A minibinder against regulatory protein RecX

The starting design is a 94-residue minibinder of helices and strands, set against regulatory protein RecX from Bacteroidota.

Target sequence: MTFKTRGLHFCFYHQDSEQMNAGLLISAPMKEADFEQLKKKLAKYCAWQERCSDDVNKKLINLGASKHDMEKIVKWLTDEKYINDSRFAASFARGKFNNNNWGKNRIIAELRARNLDEQIIRDALNEIEENDYLNTIKELALRKWKEIKTDDPFVKKQKTAAFLVNKGYETDLVFRILGKIE

Starting design: SKKTEKIQKELFKLFSKLENIKEAEELVKKLIKKGILEFVDIGFIEIEEGVYEYYILVKIKNSNTYIKLYEIEEGPPNPDLIFEKDDFLDALYQ

Here is the predicted structure of the unmutated complex.
């Protein structure tokens, strides 16, 4: 049963491996035509942006798909090359580093949260060129250093390090780089 | 179970007071931090040509009961309703 308050809707439902529970507008048992519609929706979802299999599974849960149909659709998307977890991880690592200045620890945490294999994660991190990574740490450190209002260089160093570690940069590497910036 | 049904009744009361998905996001973050809800997904998907659903998907902790809170709009994706999943998770684990 779907409930509405103003423009917001909400519903409670159970996920069943044998039967699709209606989550939104799906009111009938899954048929071949409904399955083909799910495939089209997910293909379009994958075309909009690079996706991994975990992303697809969560969208299918949102759409009320059964576990059986979820498995079939993920296999089909993989076979048709709409998704590839290795390709996703590589693109994710490059994008988050280049566009969001994430350090590797944060990238690893998010890829693990998407249930990706450790080998896939290790390979994706190799997409980040080491000199670019070190230069980004230096640039972020200098920018943050200038922003800190205190004149105490020890406090500036500690606050700068905390900022970089929070973005996912490795603690030992951060302090080594900060120690070289005199 | 009787515990899950009690939680569901209380959540119904709370969710019935919400006016929009932004309010839902704030309430859901609090409920996840309290260990009542488990995060599943946040985002949007095209459900029909030119029609977008913006949603928060959670489940009641230690149950198979999912909860979807959502808004639907026609037209191109609305940037005011798009949340970055990673930003949501960061705010959650502060």
């Amino acid at each position: 049963m779907t409930f509405k308050t103003r423009g917001l809707h909400f519903c409670f439902y159970h996920q069943d491996s044998e039967q699709m529970n209606a989550g939104l507008l799906i009111s009938a048992p899954m048929k071949e035509a409904d399955f083909e519609q799910l495939k089209k929706k997910l293909a379009k979802y994958c075309a909009w942006q690079e996706r991994c299999s975990d992303d697809v599974n969560k969208k299918l849960i949102n759409l009320g798909a059964s576990k059986h149909d979820m498995e079939k659709i993920v296999k089909w998307l993989t076979d048709e090359k709409y998704i590839n977890d290795s390709r996703f991880a590589a693109s994710f690592a490059r994008g988050k580093f280049n566009n969001n200045n994430w350090g590797k620890n944060r990238i690893i945490a998010e890829l693990r949260a998407r249930n990706l294999d450790e080998q896939i994660i290790r390979d994706a991190l190799n997409e980040i060129e080491e000199n670019d990574y070190l230069n980004t740490i230096k640039e972020l450190a200098l920018r943050k250093w200038k922003e800190i209002k205190t004149d105490d260089p020890f406090v500036k160093k500690q606050k700068t390090a905390a900022f970089l570690v929070n973005k996912g940069y490795e603690t030992d590497l951060v302090f080594r780089i900060l120690g070289k910036i005199e | 179970s009787k515990k899950t049904e009690k939680i569901q009744k209380e959540l119904f009361k709370l969710f019935s007071k919400l006016e929009n998905i932004k309010e839902a996001e704030e309430l859901v973050k609090k409920l996840i931090k309290k260990g009542i809800l488990e995060f599943v997904d946040i985002g949007f998907i095209e459900i029909e040509e030119g029609v977008y659903e913006y949603y928060i998907l959670v489940k009641i902790k230690n149950s198979n009961t999912y909860i979807k809170l959502y808004e639907i709009e026609e037209g191109p994706p609305n940037p005011d309703l798009i949340f970055e999943k990673d930003d949501f998770l960061d705010a959650l684990y502060q």

The binder's third strand pairs backbone to backbone with target residues His9 to Tyr13, while its first helix covers target Phe10 and Phe12. Its first two strands lie against a helical surface bearing target Trp48, Lys58, Lys59 and Asn62, and its third helix forms salt bridges with a basic patch. All structures and changes in binding described here are computed predictions, not measurements.

Each mutant carries replacements in the binder and is compared with the incumbent, the best design so far.

1. Problem: Third-strand Thr65 rests on target Phe12 and hydrogen-bonds to target His14. What follows from changing threonine 65 to aspartate? Solution: Predicted affinity holds steady, and the incumbent stays. Aspartate keeps the hydrogen bond without the packing, which suggests that this packing matters little.

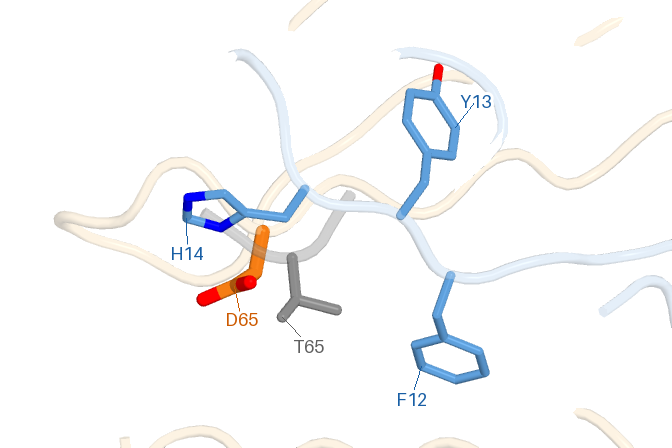
Threonine 65 to aspartate, with the old side chain gray, the new one orange, and target Phe12, Tyr13 and His14 blue. Throughout, dashed lines are the polar contacts of just the one model drawn; a bond that most other predictions lack is treated as absent in the text.

2. Problem: Third-strand Tyr70 pairs with the backbone of target His9 and lies against target Thr2 and His9. How does changing tyrosine 70 to asparagine fare? Solution: The mutant is inferior by the score. The backbone bond survives but the packing goes, so the ring probably adds something that strand pairing cannot supply.

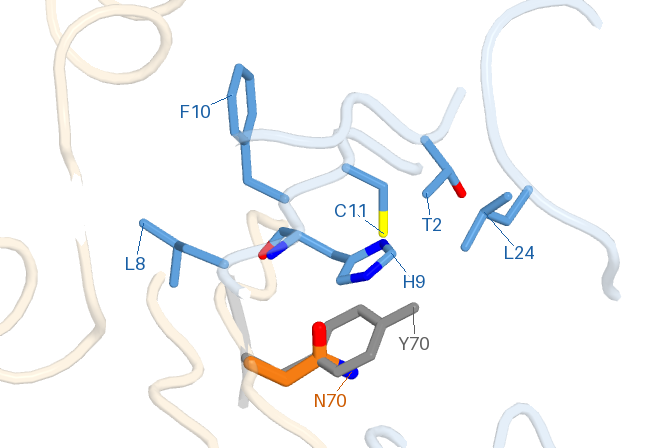
Tyrosine 70 to asparagine, near target Thr2, His9 and Phe10.

3. Problem: Second-strand Leu57 nestles against target Tyr13, Ile61 and Asn62. What does changing leucine 57 to lysine do? Solution: Predicted affinity is about the same, and leucine stays. Lysine only grazes target Tyr13 and Met20, the binder shifts, and its Glu19 and Asp41 lose salt bridges. The contacts do not explain why this is tolerated.

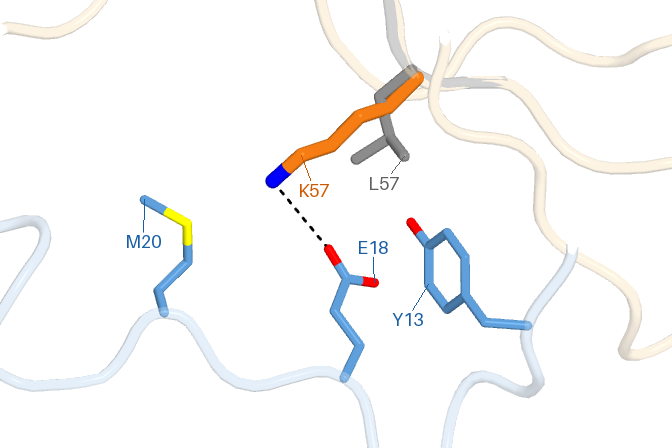
Leucine 57 to lysine, with the old binder laid onto the new pose, near target Tyr13, Glu18 and Met20.

4. Problem: Third-strand Ile67 touches target Phe12. What comes of changing isoleucine 67 to alanine? Solution: Predicted affinity rises, and this mutant becomes the incumbent. Alanine still reaches target Phe12. A smaller side chain may let the paired strands settle more comfortably, though no new contact shows this.

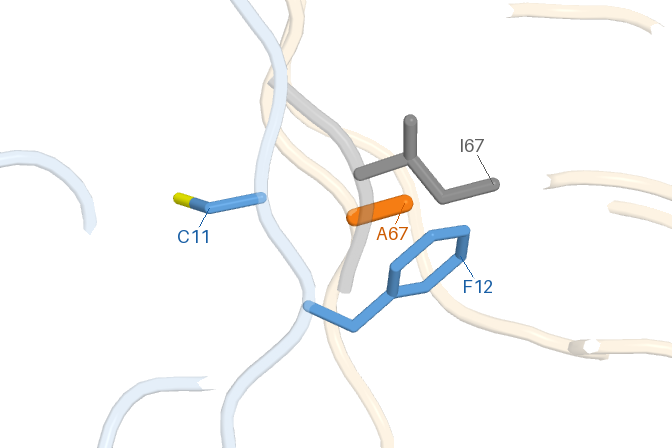
Isoleucine 67 to alanine, beside target Cys11 and Phe12.

5. Problem: Second-strand Tyr55 hydrogen-bonds to target Lys59 and leans on it and target Asn62, while binder Tyr70 lies along target His9. What if a mutant changes tyrosine 55 to phenylalanine and tyrosine 70 to phenylalanine? Solution: Predicted affinity falls. Both rings still pack, but the bond to target Lys59 disappears. Losing the hydroxyl at 55 may be responsible, although neither replacement is tested alone.

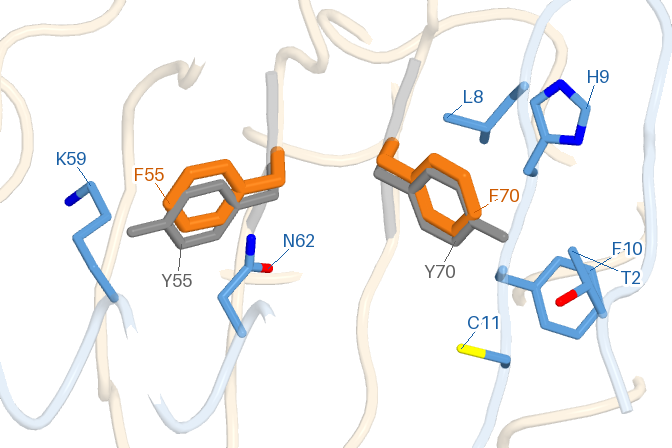
Tyrosines 55 and 70 to phenylalanine, with target His9, Lys59 and Asn62.

6. Problem: Third-helix Asp90 forms a salt bridge with target Arg106. Does changing aspartate 90 to glutamate matter? Solution: The two designs are about level by the score, so the incumbent remains. The bridge persists, apparently indifferent to the acid's length.

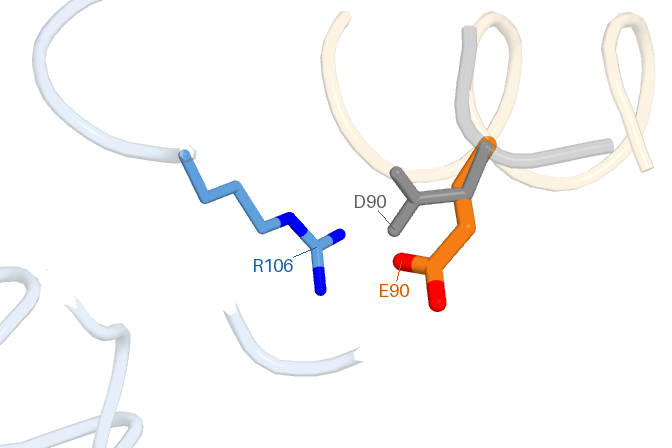
Aspartate 90 to glutamate, beside target Arg106.

7. Problem: In the incumbent, loop residue Glu19 brushes target Leu8, and first-strand Asp41 contacts target Lys58 and forms a salt bridge with target Lys59. What results from changing glutamate 19 to leucine and aspartate 41 to tyrosine? Solution: By the score, the mutant is inferior. Leucine meets target Arg6, but tyrosine hardly reaches target Lys58, and the binder shifts, losing packing on target Ile61. The missing salt bridge is a plausible cause, though the two replacements cannot be separated.

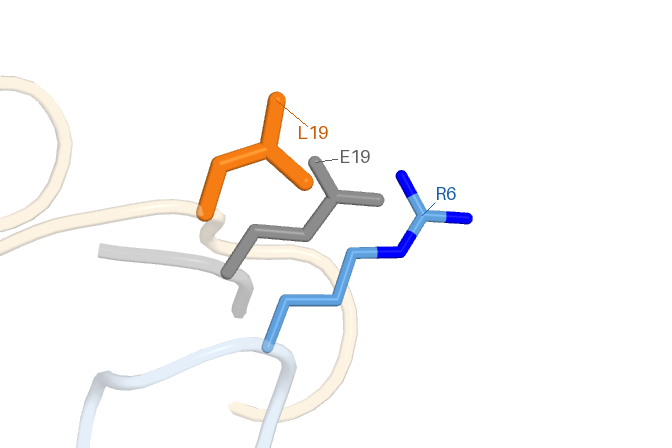
Glutamate 19 to leucine, beside target Arg6.

8. Problem: In the first strand, Asp41 pairs with target Lys59, while Ile47 touches target Met30 and bonds through its backbone to target Lys41. What about changing aspartate 41 to tryptophan and isoleucine 47 to glutamine? Solution: Predicted affinity falls. Tryptophan lies against target Lys58 without the salt bridge, and glutamine keeps the backbone bond but leaves target Met30. Either loss could contribute.

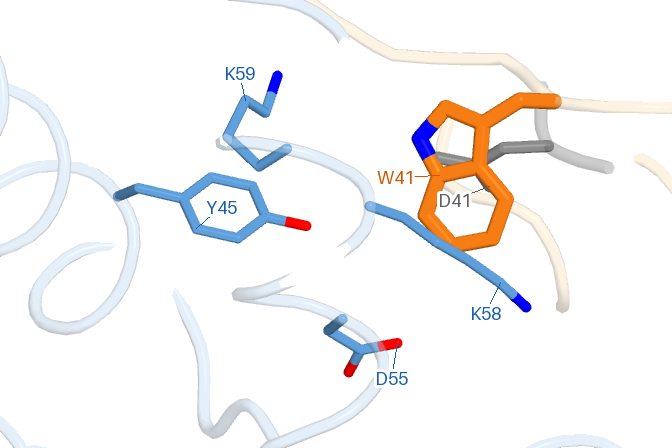
Aspartate 41 to tryptophan, among target Tyr45, Asp55, Lys58 and Lys59.

9. Problem: Second-helix Ile21 contacts target Leu8, and third-strand Leu69 contacts target Leu8 and Phe10. What is the effect of changing isoleucine 21 to leucine and leucine 69 to asparagine? Solution: This mutant is superior by the score, and both replacements carry forward. Leu21 keeps its contact, Asn69 only skims the target strand, and binder Lys68 gains a hydrogen bond to target Asn62. That bond may help, but neither replacement can be credited alone.

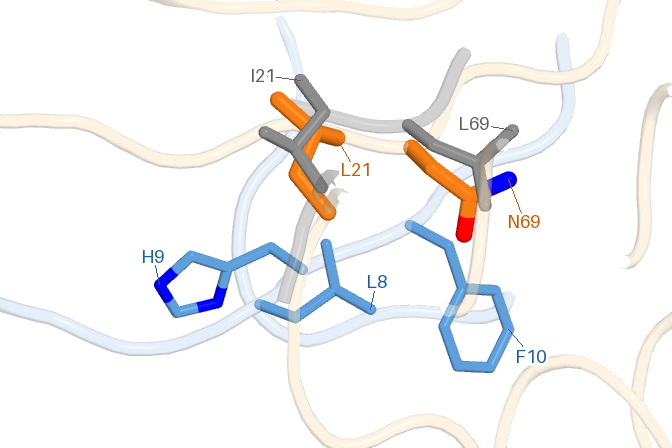
Isoleucine 21 to leucine and leucine 69 to asparagine, with target Leu8, His9 and Phe10.

10. Problem: Binder loop residue Leu18 rests on target Leu8. Third-strand Lys68 pairs with target Cys11 and bonds to both the backbone and side chain of target Asn62. How does changing leucine 18 to alanine and lysine 68 to arginine turn out? Solution: Predicted affinity falls. Alanine scarcely reaches target Leu8, and arginine keeps the strand pairing but loses the packing and backbone bond at target Asn62. Either change could account for the fall.

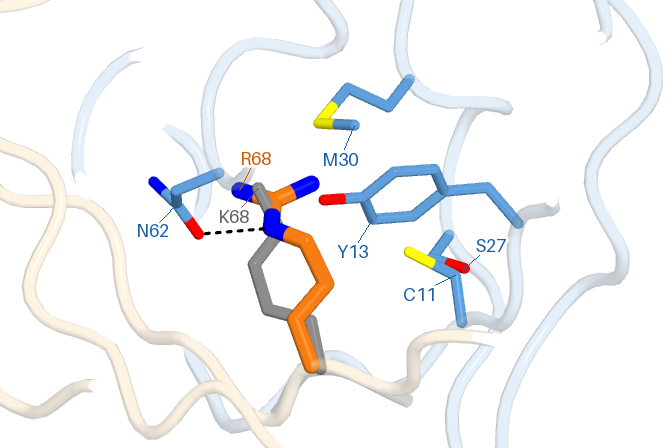
Lysine 68 to arginine, near target Cys11, Tyr13 and Asn62.

11. Problem: Binder Asp41 still sits against target Lys58 and pairs with target Lys59. What happens on changing aspartate 41 to leucine alone? Solution: Predicted affinity falls steeply. The mutant cannot be placed reliably on the target, so its contacts are unknown. Together with the tyrosine and tryptophan mutants, this suggests that a negative charge is important beside these lysines.

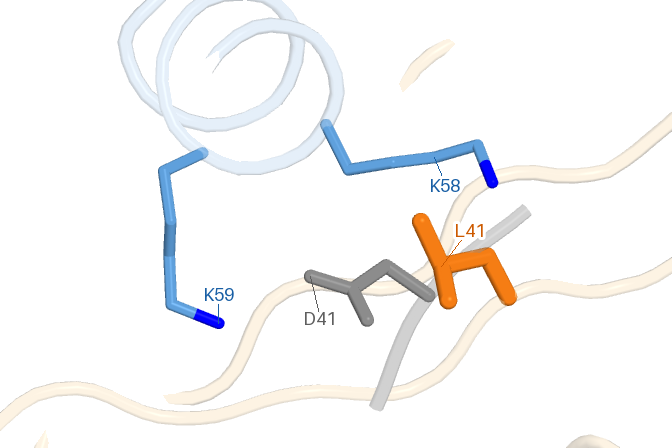
Aspartate 41 to leucine, with the mutant laid onto the earlier pose, beside target Lys58 and Lys59.

12. Problem: Third-helix Leu89 has no consistent contact with the target. What does changing leucine 89 to glutamate bring? Solution: Predicted affinity hardly moves, and leucine stays. Glutamate forms a salt bridge with target Arg114 but also approaches target Glu110, so attraction and repulsion may cancel.

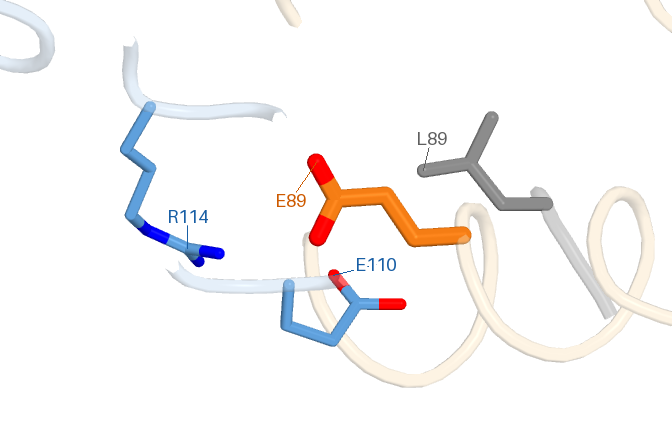
Leucine 89 to glutamate, near target Glu110 and Arg114.

13. Problem: Binder Leu21 contacts target Leu8, and third-strand Ile72 lightly brushes target Thr5 and Arg6. What follows from changing leucine 21 to valine and isoleucine 72 to phenylalanine? Solution: The mutant roughly ties by the score and is not kept. Valine maintains its contact, and phenylalanine settles against target His9 and Met30. Added packing seems no guarantee of a gain.

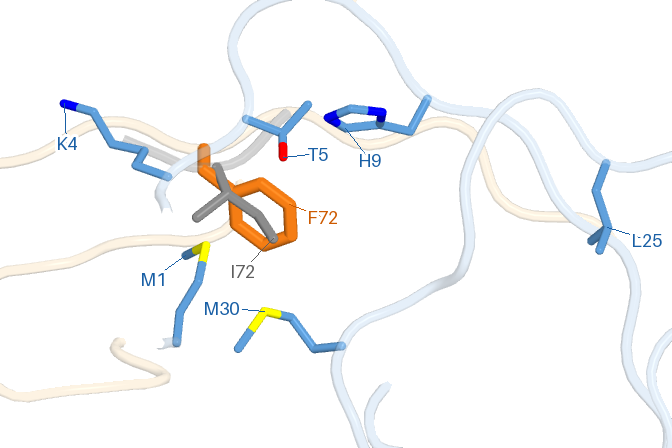
Isoleucine 72 to phenylalanine, near target Thr5, His9 and Met30.

14. Problem: First-helix Phe15 lies against target Phe10 and Phe12. How does changing phenylalanine 15 to isoleucine fare? Solution: Predicted affinity is essentially unchanged, leaving the incumbent in place. Isoleucine touches only target Phe10, but binder Ala67 and Asn69 now meet that ring too, perhaps compensating for lost aromatic contacts.

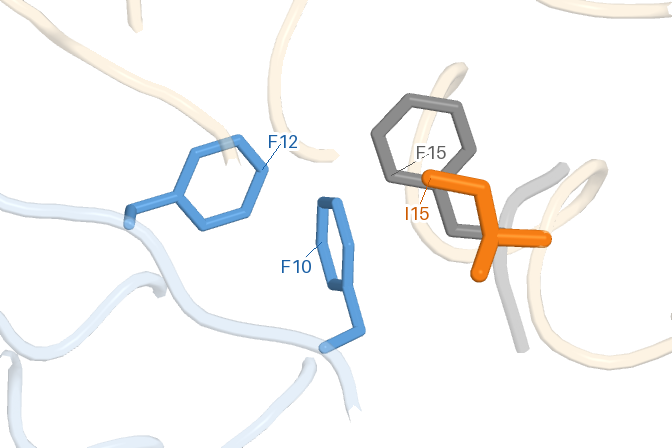
Phenylalanine 15 to isoleucine, beside target Phe10 and Phe12.

15. Problem: Binder Tyr55 hydrogen-bonds to target Lys59 and packs against it and target Asn62. What comes of changing tyrosine 55 to serine? Solution: Predicted affinity rises, giving a new incumbent. Serine hydrogen-bonds to target Asn62, and binder Glu53 gives up its bond there. Binder Asp41 gains a bond to that asparagine and packing on target Lys59. Removing the ring probably lets these polar groups draw closer, whereas phenylalanine keeps the bulk and offers no hydroxyl.

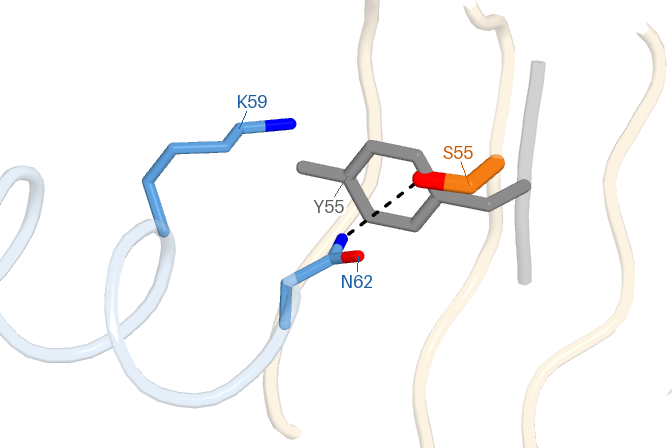
Tyrosine 55 to serine, beside target Lys59 and Asn62.

16. Problem: The binder's first-helix Phe12 meets target Phe10 and Phe12, and its Leu18 meets target Leu8. What results from changing phenylalanine 12 to leucine and leucine 18 to lysine? Solution: The designs are comparable by the score, and the incumbent stays. Leucine retains only target Phe10, and lysine just grazes target Leu8. New third-strand packing on both target rings may offset the losses.

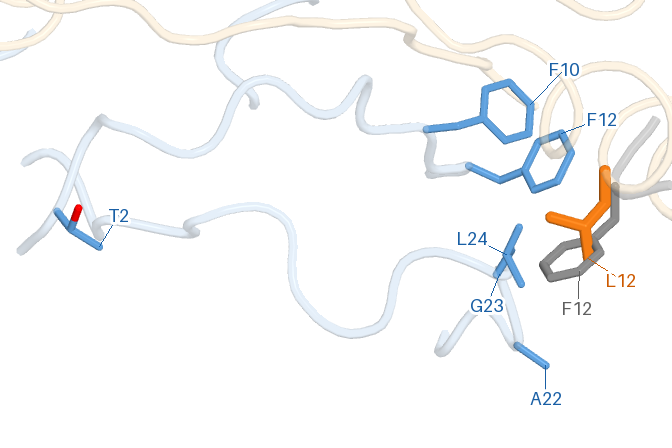
Binder phenylalanine 12 to leucine, near target Phe10, Phe12 and Leu24.

The best design overall is the mutant from problem 15, which combines isoleucine 21 to leucine, tyrosine 55 to serine, isoleucine 67 to alanine and leucine 69 to asparagine. It is far superior to the start by the score, and its interface is predicted with confidence.

Final design: SKKTEKIQKELFKLFSKLENLKEAEELVKKLIKKGILEFVDIGFIEIEEGVYEYSILVKIKNSNTYAKNYEIEEGPPNPDLIFEKDDFLDALYQ

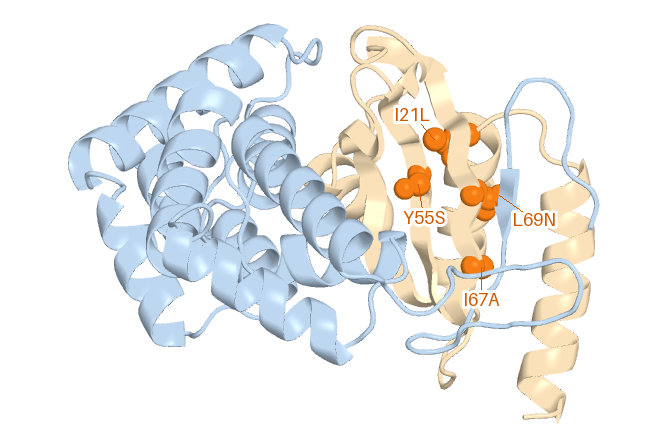
The whole final complex, with the target pale blue, the binder pale orange, and side chains that differ from the start as orange spheres.

The predictions favor a binder whose third strand pairs with target His9 to Tyr13 through positions 66, 68 and 70. Along that strand they prefer small alanine to isoleucine at 67, and tyrosine's ring to asparagine at 70. Lysine at 68 reaches across to target Asn62 and appears well suited, while leucine at 21 and asparagine at 69 are supported only as a pair. Hydrophobic side chains at 12 and 15 cover the target's phenylalanines, and either can be aliphatic when the other stays aromatic.

Against the target's helices, the predictions favor aspartate at 41, beside target Lys58 and Lys59, and a small hydroxyl-bearing side chain at 55, facing target Asn62. Acids at 86 and 90 meet the basic patch, with either length serving at 90. The clearest thing to avoid is a hydrophobic or aromatic side chain at 41. Phenylalanine at 55 and arginine at 68 also warrant caution, though each appears only alongside another replacement.